The target is E6J33_05565, a UPF0102 family protein from Chloroflexota. Its site combines a helix bearing polar and hydrophobic side chains, a strand with a tryptophan, and loops rich in charged residues.

Target sequence: MKHSVDNKTTDIQRKPRGARQGLGRTGERLAAEELARLGYRILEQNFRCSQGEIDLVAEDEHDLIFVEVKTRRGNAYGLPEEAVTYRKRQKLVQVASCYLDLHACSERSWRIDVVAVQLSKGGKPEEIRVYQHAVTE

The starting design is an 81-residue minibinder that meets the site with two helices: GLPEEERKRIIYQIRTVENAQADAKKGLEEAKKEKERLEKMGKSKKTEKKLKDAKNEIKEYKIILKNAAKLLRIALKRLAQ

A model of the two together, with the target as the first chain:
Amino acid sequence: MKHSVDNKTTDIQRKPRGARQGLGRTGERLAAEELARLGYRILEQNFRCSQGEIDLVAEDEHDLIFVEVKTRRGNAYGLPEEAVTYRKRQKLVQVASCYLDLHACSERSWRIDVVAVQLSKGGKPEEIRVYQHAVTE
Amino acid sequence: GLPEEERKRIIYQIRTVENAQADAKKGLEEAKKEKERLEKMGKSKKTEKKLKDAKNEIKEYKIILKNAAKLLRIALKRLAQ
Repeated sequence: MKHSVDNKTTDIQRKPRGARQGLGRTGERLAAEELARLGYRILEQNFRCSQGEIDLVAEDEHDLIFVEVKTRRGNAYGLPEEAVTYRKRQKLVQVASCYLDLHACSERSWRIDVVAVQLSKGGKPEEIRVYQHAVTE
Repeated sequence: GLPEEERKRIIYQIRTVENAQADAKKGLEEAKKEKERLEKMGKSKKTEKKLKDAKNEIKEYKIILKNAAKLLRIALKRLAQ
């Protein structure tokens, strides 16, 4: 087994980050685990290009799926479309375009989903919901 | 013709791109108005910086619209099969 710790899910916890960023990384890990449990194949985490970034890239039998993860702690819940701003919608489409060009798969079917991760006040997972086509509104 | 479920997936993809395109068209119009407003003001370091930012925004929206048009053409071609 290779020690590519800095290259593979290396905790960037050494970075000076606030608790909110740590919460987001926990939510992204939980979202990836839930998507894998549901039968999705996770292709990439934290994809970045000049147009922006996306939390997860996954696929199912038919689609490439660009996933935005929203993590909340405590009592608040919201619908995914309320959690994704219109400005973010433009960025997600640009990141999708960038990925499709980079991998020469522009004719492949794709969509954008949101995964909502609800944590208890103590930080334990309470609920994870997948909202397909969450930015078509 | 395409299977019904594949057609539905393409239509959702088209809606996603059309919504982003509409957002970008609105943003482009707003950036152009801000550029015109700034061009009518006297020169200052603050005004010149804001004008540069508005011009960059216009460039970015034009890129978004070009990419959206490409994605729509591809999706529409697939739908016509």

All structures and binding outcomes here come from computation, not experiment. Each design mutates the best so far, called the reference, and is compared with it.

In this binder, asparagine in place of Val17 sharply reduces predicted binding. Valine, on the first helix, rests against the target's Trp110, and with asparagine no reliable complex emerges. A polar amide is probably a poor partner for that aromatic ring.

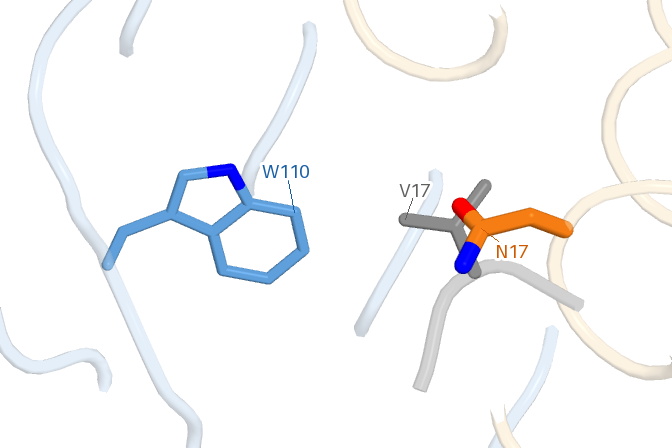
Asparagine in place of Val17 beside the target's Trp110, with the old side chain gray, the new one orange and the target blue. In every panel, a dashed line is a polar contact in that particular model; a bond that most other predictions lack is treated as absent in the text.

Methionine in place of Ala20 is evaluated next, and the prediction is unfavorable. Alanine sits against the target's Val93. Methionine keeps that contact and reaches Gln90, but the binder's Asp23 loses touch with that glutamine, suggesting that the longer side chain crowds its neighbor.

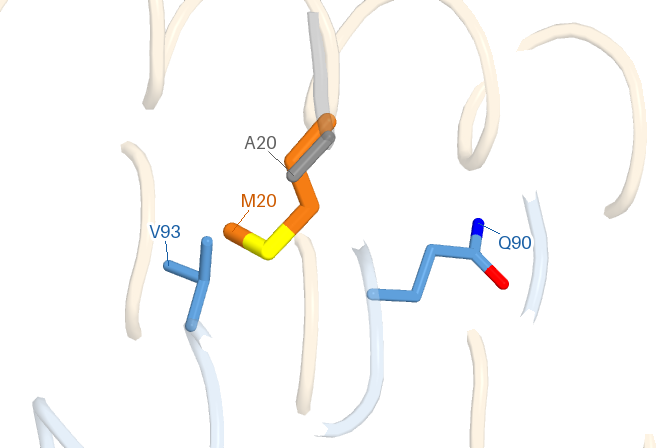
Methionine in place of Ala20, with the target's Gln90 and Val93.

Putting glycine in place of Ala20, alanine in place of Glu60 and tyrosine in place of Ile74 badly hurts modelled binding. Ala20 had touched the target's Val93, and Ile74 its Ser106 and Glu107, while Glu60 had no steady partner. Glycine may loosen the helix, but without a dependable structure the cause stays open.

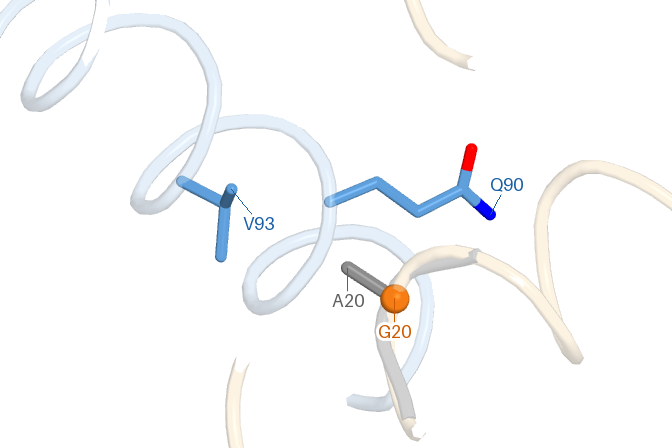
Glycine in place of Ala20, laid onto the reference pose by the target's Gln90 and Val93.

With tyrosine in place of Arg9, lysine in place of Asn19 and asparagine in place of Asp23, predicted binding suffers greatly. No convincing complex forms. The mutations remove the charges behind Arg9's salt bridge to the target's Asp63 and Asp23's to its Arg89. Lysine also brings a positive charge near that arginine, which may add repulsion.

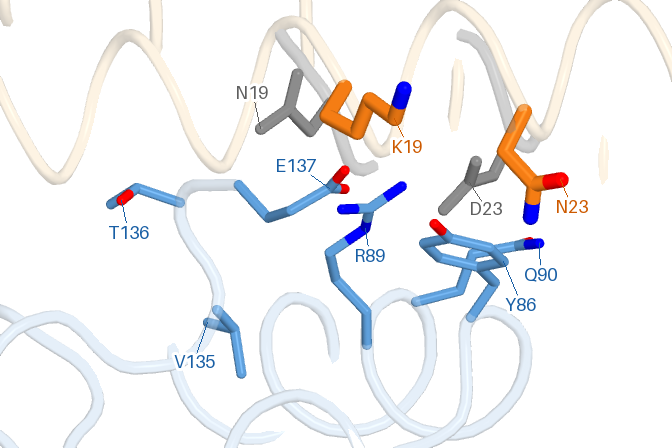
Lysine in place of Asn19 and asparagine in place of Asp23, laid onto the reference pose near the target's Tyr86, Arg89 and Thr136.

Leucine in place of Gln13 reduces expected binding. Both side chains lie against the target's Trp110, but only glutamine can hydrogen-bond to its backbone. Losing that bond seems to outweigh a new contact between the binder's Thr16 and the target's Val135.

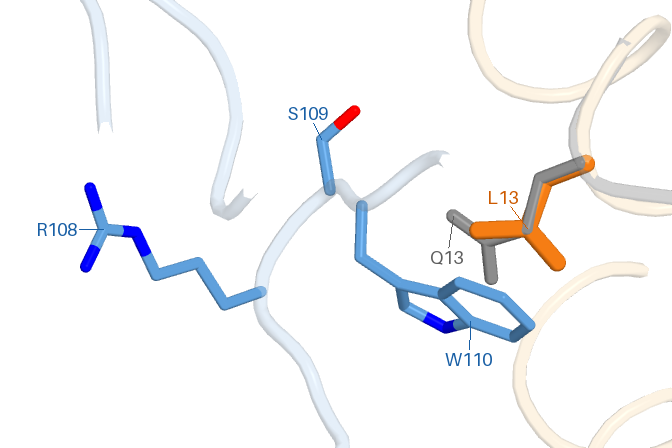
Leucine in place of Gln13, with the target's Arg108, Ser109 and Trp110.

For tryptophan in place of Val17, histidine in place of Asn19 and lysine in place of Glu60, the computed call is strongly unfavorable. The binder cannot be placed with confidence. Tryptophan may be too bulky where valine met the target's Trp110, and histidine may lose asparagine's bond to the target's Thr136 backbone, though neither is tested alone.

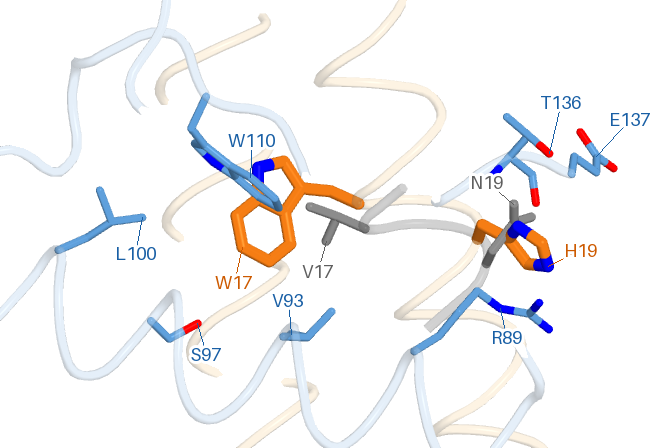
Histidine in place of Asn19 and tryptophan in place of Val17, near the target's Arg89, Trp110 and Thr136.

Proline in place of Arg9 severely hurts predicted binding. Arginine leans on the target's His62 and pairs with Asp63, whereas proline only grazes Asp63 and Ser109. Lacking a backbone amide hydrogen, proline may also disturb the first helix.

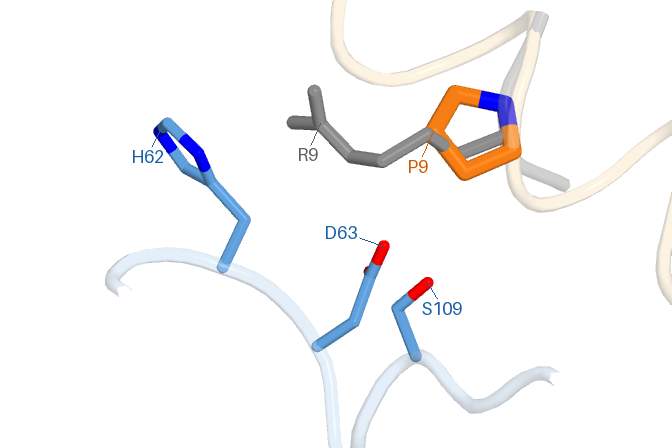
Proline in place of Arg9, with the target's His62, Asp63 and Ser109.

With isoleucine in place of Val17, serine in place of Tyr61 and methionine in place of Asn67, modelled binding is essentially unaffected. Isoleucine preserves the hydrophobic contact with the target's Trp110, and serine gives up only a faint touch on Gln90. Methionine trades a hydrogen bond to the target's Gln94 for packing against Gln94 and Ser97. Despite added first-helix contacts with the target's Val135 and Thr136, the mutations are not kept.

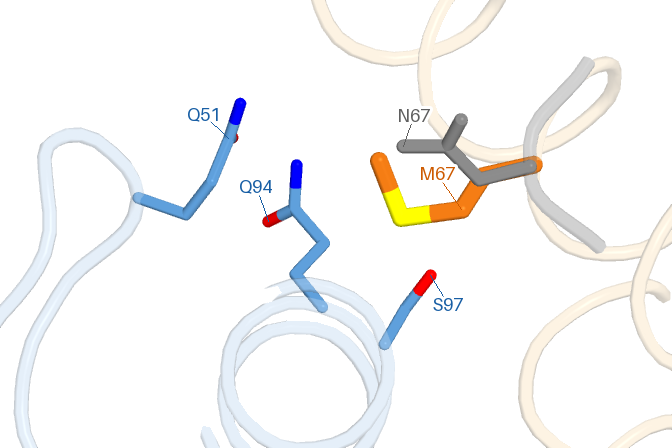
Methionine in place of Asn67, with the target's Gln51, Gln94 and Ser97.

In this binder, lysine in place of Arg9, tryptophan in place of Tyr61 and lysine in place of Arg78 greatly reduce predicted binding. Lys9 keeps the salt bridge to the target's Asp63 but leaves His62, and the binder's Ile74 slips off the target's Glu107. Yet Lys78 still bonds to that glutamate's backbone, and Trp61 settles against the target's Gln90. The contacts hardly explain so large a drop.

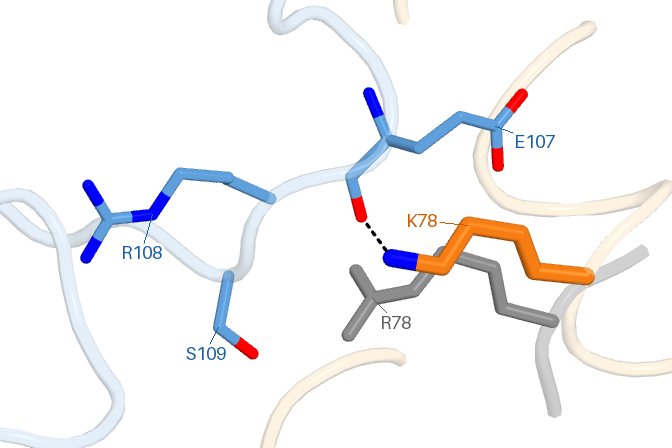
Lysine in place of Arg78, with the target's Glu107, Arg108 and Ser109.

Tyrosine in place of Asn19 is evaluated next, and the prediction is favorable. Asparagine touched the target's Arg89 and hydrogen-bonded to the Thr136 backbone. Tyrosine gives up that bond but spreads across Arg89, Val135, Thr136 and Glu137, while the binder's Thr16 also reaches Val135. The broad ring probably covers this loop better than a small amide does. This design becomes the reference.

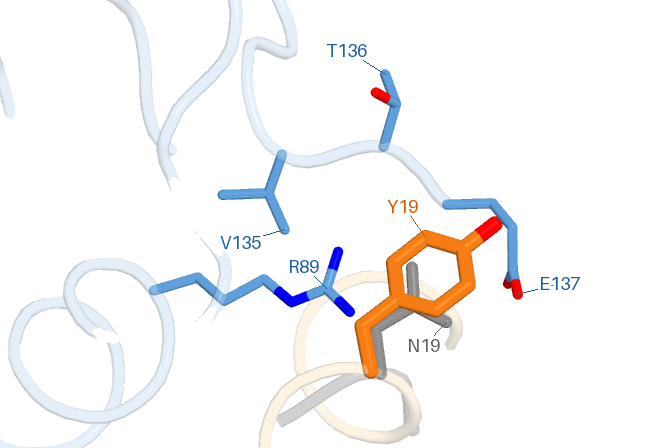
Tyrosine in place of Asn19, with the target's Arg89, Val135, Thr136 and Glu137.

Glycine in place of Asp23 hurts expected binding. Aspartate formed a salt bridge with the target's Arg89 and nestled against Tyr86 and Gln90, while glycine offers just a backbone hydrogen bond to Tyr86. The binder's Tyr19 also loses the target's Val135 and Thr136, so aspartate may help seat the ring.

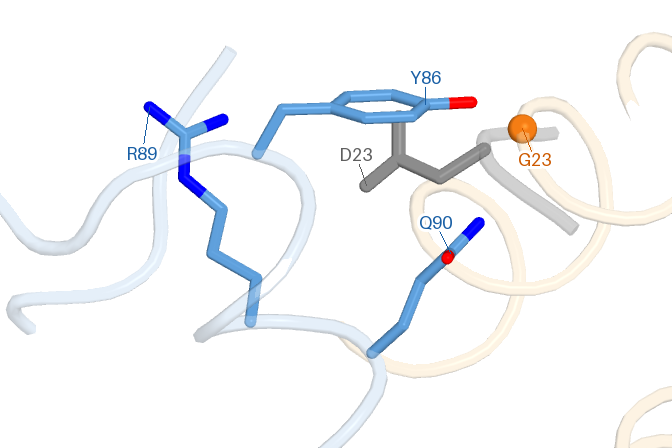
Glycine in place of Asp23, with the target's Tyr86, Arg89 and Gln90.

With aspartate in place of Glu60, histidine in place of Tyr61 and threonine in place of Ile64, predicted binding improves. These second-helix positions had offered little beyond isoleucine's packing against the target's Gln94. Now aspartate hydrogen-bonds to Gln94, histidine to the target's Gln90, and threonine to both. The binder's Ile63 also meets Gln94, although its Asn67 stops bonding there. Glutamine amides both donate and accept hydrogen bonds, which plausibly suits this polar set. All three mutations join Tyr19 in the reference and share the credit.

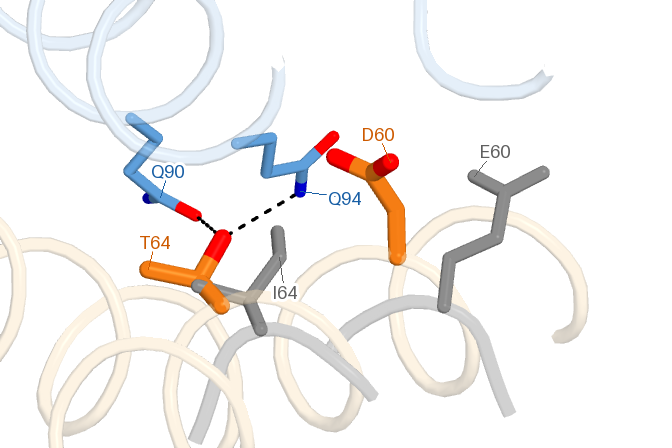
Threonine in place of Ile64 and aspartate in place of Glu60, with the target's Gln90 and Gln94.

Histidine in place of Arg15, valine in place of Ala20 and phenylalanine in place of Ile74 reduce modelled binding. Histidine merely brushes the target's Thr136, and phenylalanine keeps isoleucine's partners. Valine reaches beyond the target's Val93 to Arg89 and Gln90, and the binder's Asp23 loses its Gln90 contact, hinting at crowding as with methionine. A new salt bridge from the binder's Glu57 to the target's Arg87 does not rescue the design.

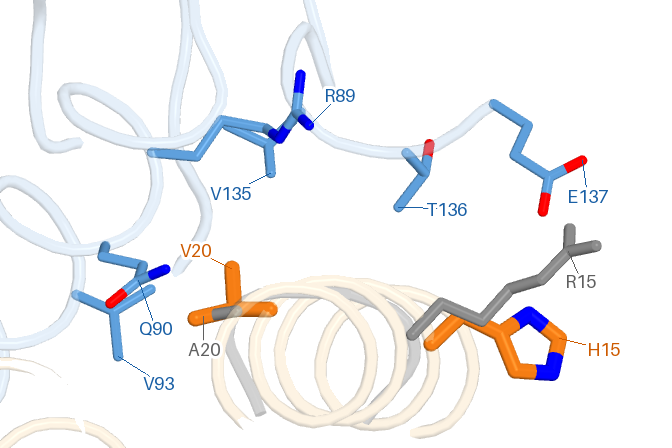
Valine in place of Ala20 and histidine in place of Arg15, near the target's Gln90, Val93 and Thr136.

For isoleucine in place of Arg9, leucine in place of Tyr12 and glutamate in place of Thr64, the computed call is strongly unfavorable. No trustworthy bound arrangement appears. Arg9 and Tyr12 had rested on the target's His62 and His133, and Thr64 had bonded to its Gln90 and Gln94, so the damage could lie on either binder helix.

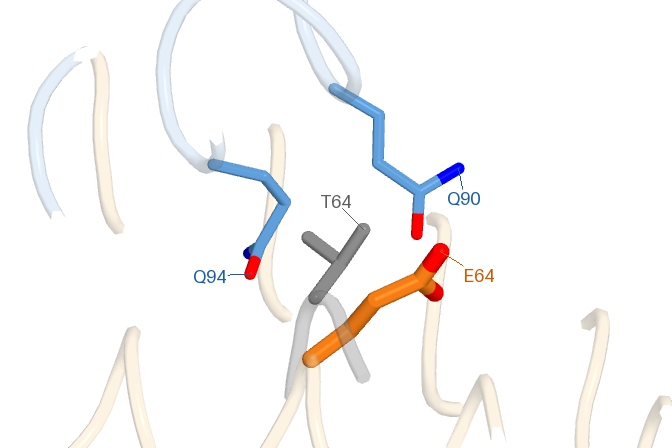
Glutamate in place of Thr64, with the target's Gln90 and Gln94.

Putting histidine in place of Arg9, glutamate in place of Asp60 and lysine in place of Arg78 badly hurts predicted binding. Histidine retains the target's His62 and hydrogen-bonds to Asp63. Glutamate keeps only the backbone-mediated bond to the target's Gln94, and lysine swaps packing against its Glu107 for a bond to that residue's backbone. These modest shifts leave the size of the loss unexplained.

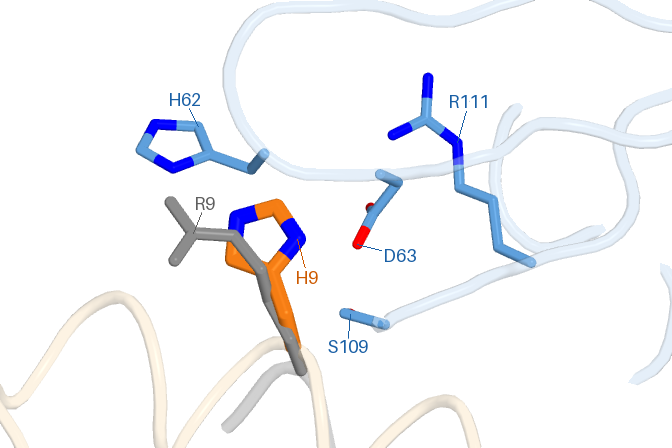
Histidine in place of Arg9, near the target's His62 and Asp63.

With aspartate in place of Gln13, lysine in place of Asp23 and isoleucine in place of Asp60, expected binding suffers greatly. The model finds no credible complex. Aspartate cannot donate a side-chain hydrogen bond to the target's Trp110 backbone, lysine may repel its Arg89, and isoleucine has no polar side chain for its Gln94. Any of these could contribute.

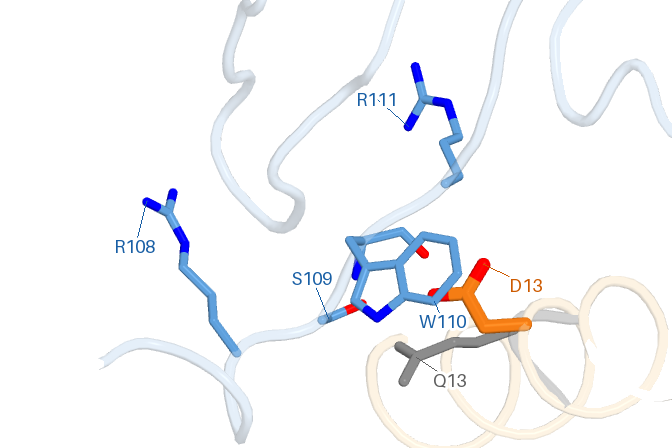
Aspartate in place of Gln13, laid onto the reference pose near the target's Ser109 and Trp110.

In this binder, lysine in place of Arg9, proline in place of Arg15 and arginine in place of Ile63 sharply reduce predicted binding. Lysine touches the target's Asp63 as well as His62, and arginine its Gln51 as well as Gln94. Position 15 has no steady partner before or after, but proline could distort the helix. Nearby, the binder's Gln13 shifts its hydrogen bond from the backbone of the target's Trp110 to the side chain.

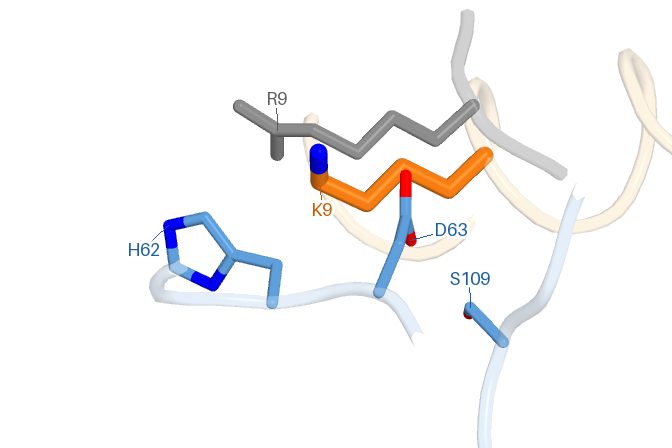
Lysine in place of Arg9, with the target's His62, Asp63 and Ser109.

The best design overall carries Tyr19, Asp60, His61 and Thr64. It is predicted to bind far better than the start, with a confidently modelled interface.

Final sequence: GLPEEERKRIIYQIRTVEYAQADAKKGLEEAKKEKERLEKMGKSKKTEKKLKDAKNEIKDHKITLKNAAKLLRIALKRLAQ

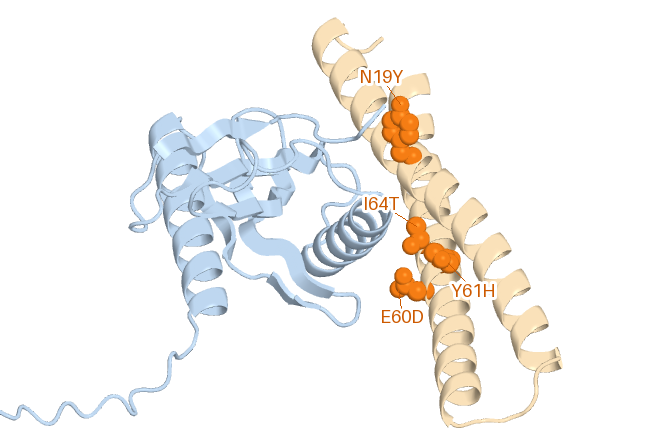
The final complex, with the target pale blue, the binder pale orange and side chains that differ from the start as orange spheres.

On the binder's first helix, the predictions favor a hydrogen-bonding glutamine at 13 and a modest hydrophobic side chain at 17, both against the target's Trp110. They also favor tyrosine at 19 over the target's Thr136 loop, a small alanine at 20 against its Val93, and aspartate at 23 opposite its Arg89. Arginine looks safest at 9: every design replacing it fares far worse, although only proline is tested alone.

On the second helix, they favor the polar set of Asp60, His61 and Thr64 facing the target's Gln90 and Gln94. Farther along, the binder retains Lys70 paired with the target's Asp101, and Ile74 and Arg78 against its Glu107, though none is mutated in isolation. The predictions argue against proline in the first helix, a polar amide at 17, extra bulk at 20, and giving up the hydrogen bond at 13 or the negative charge at 23.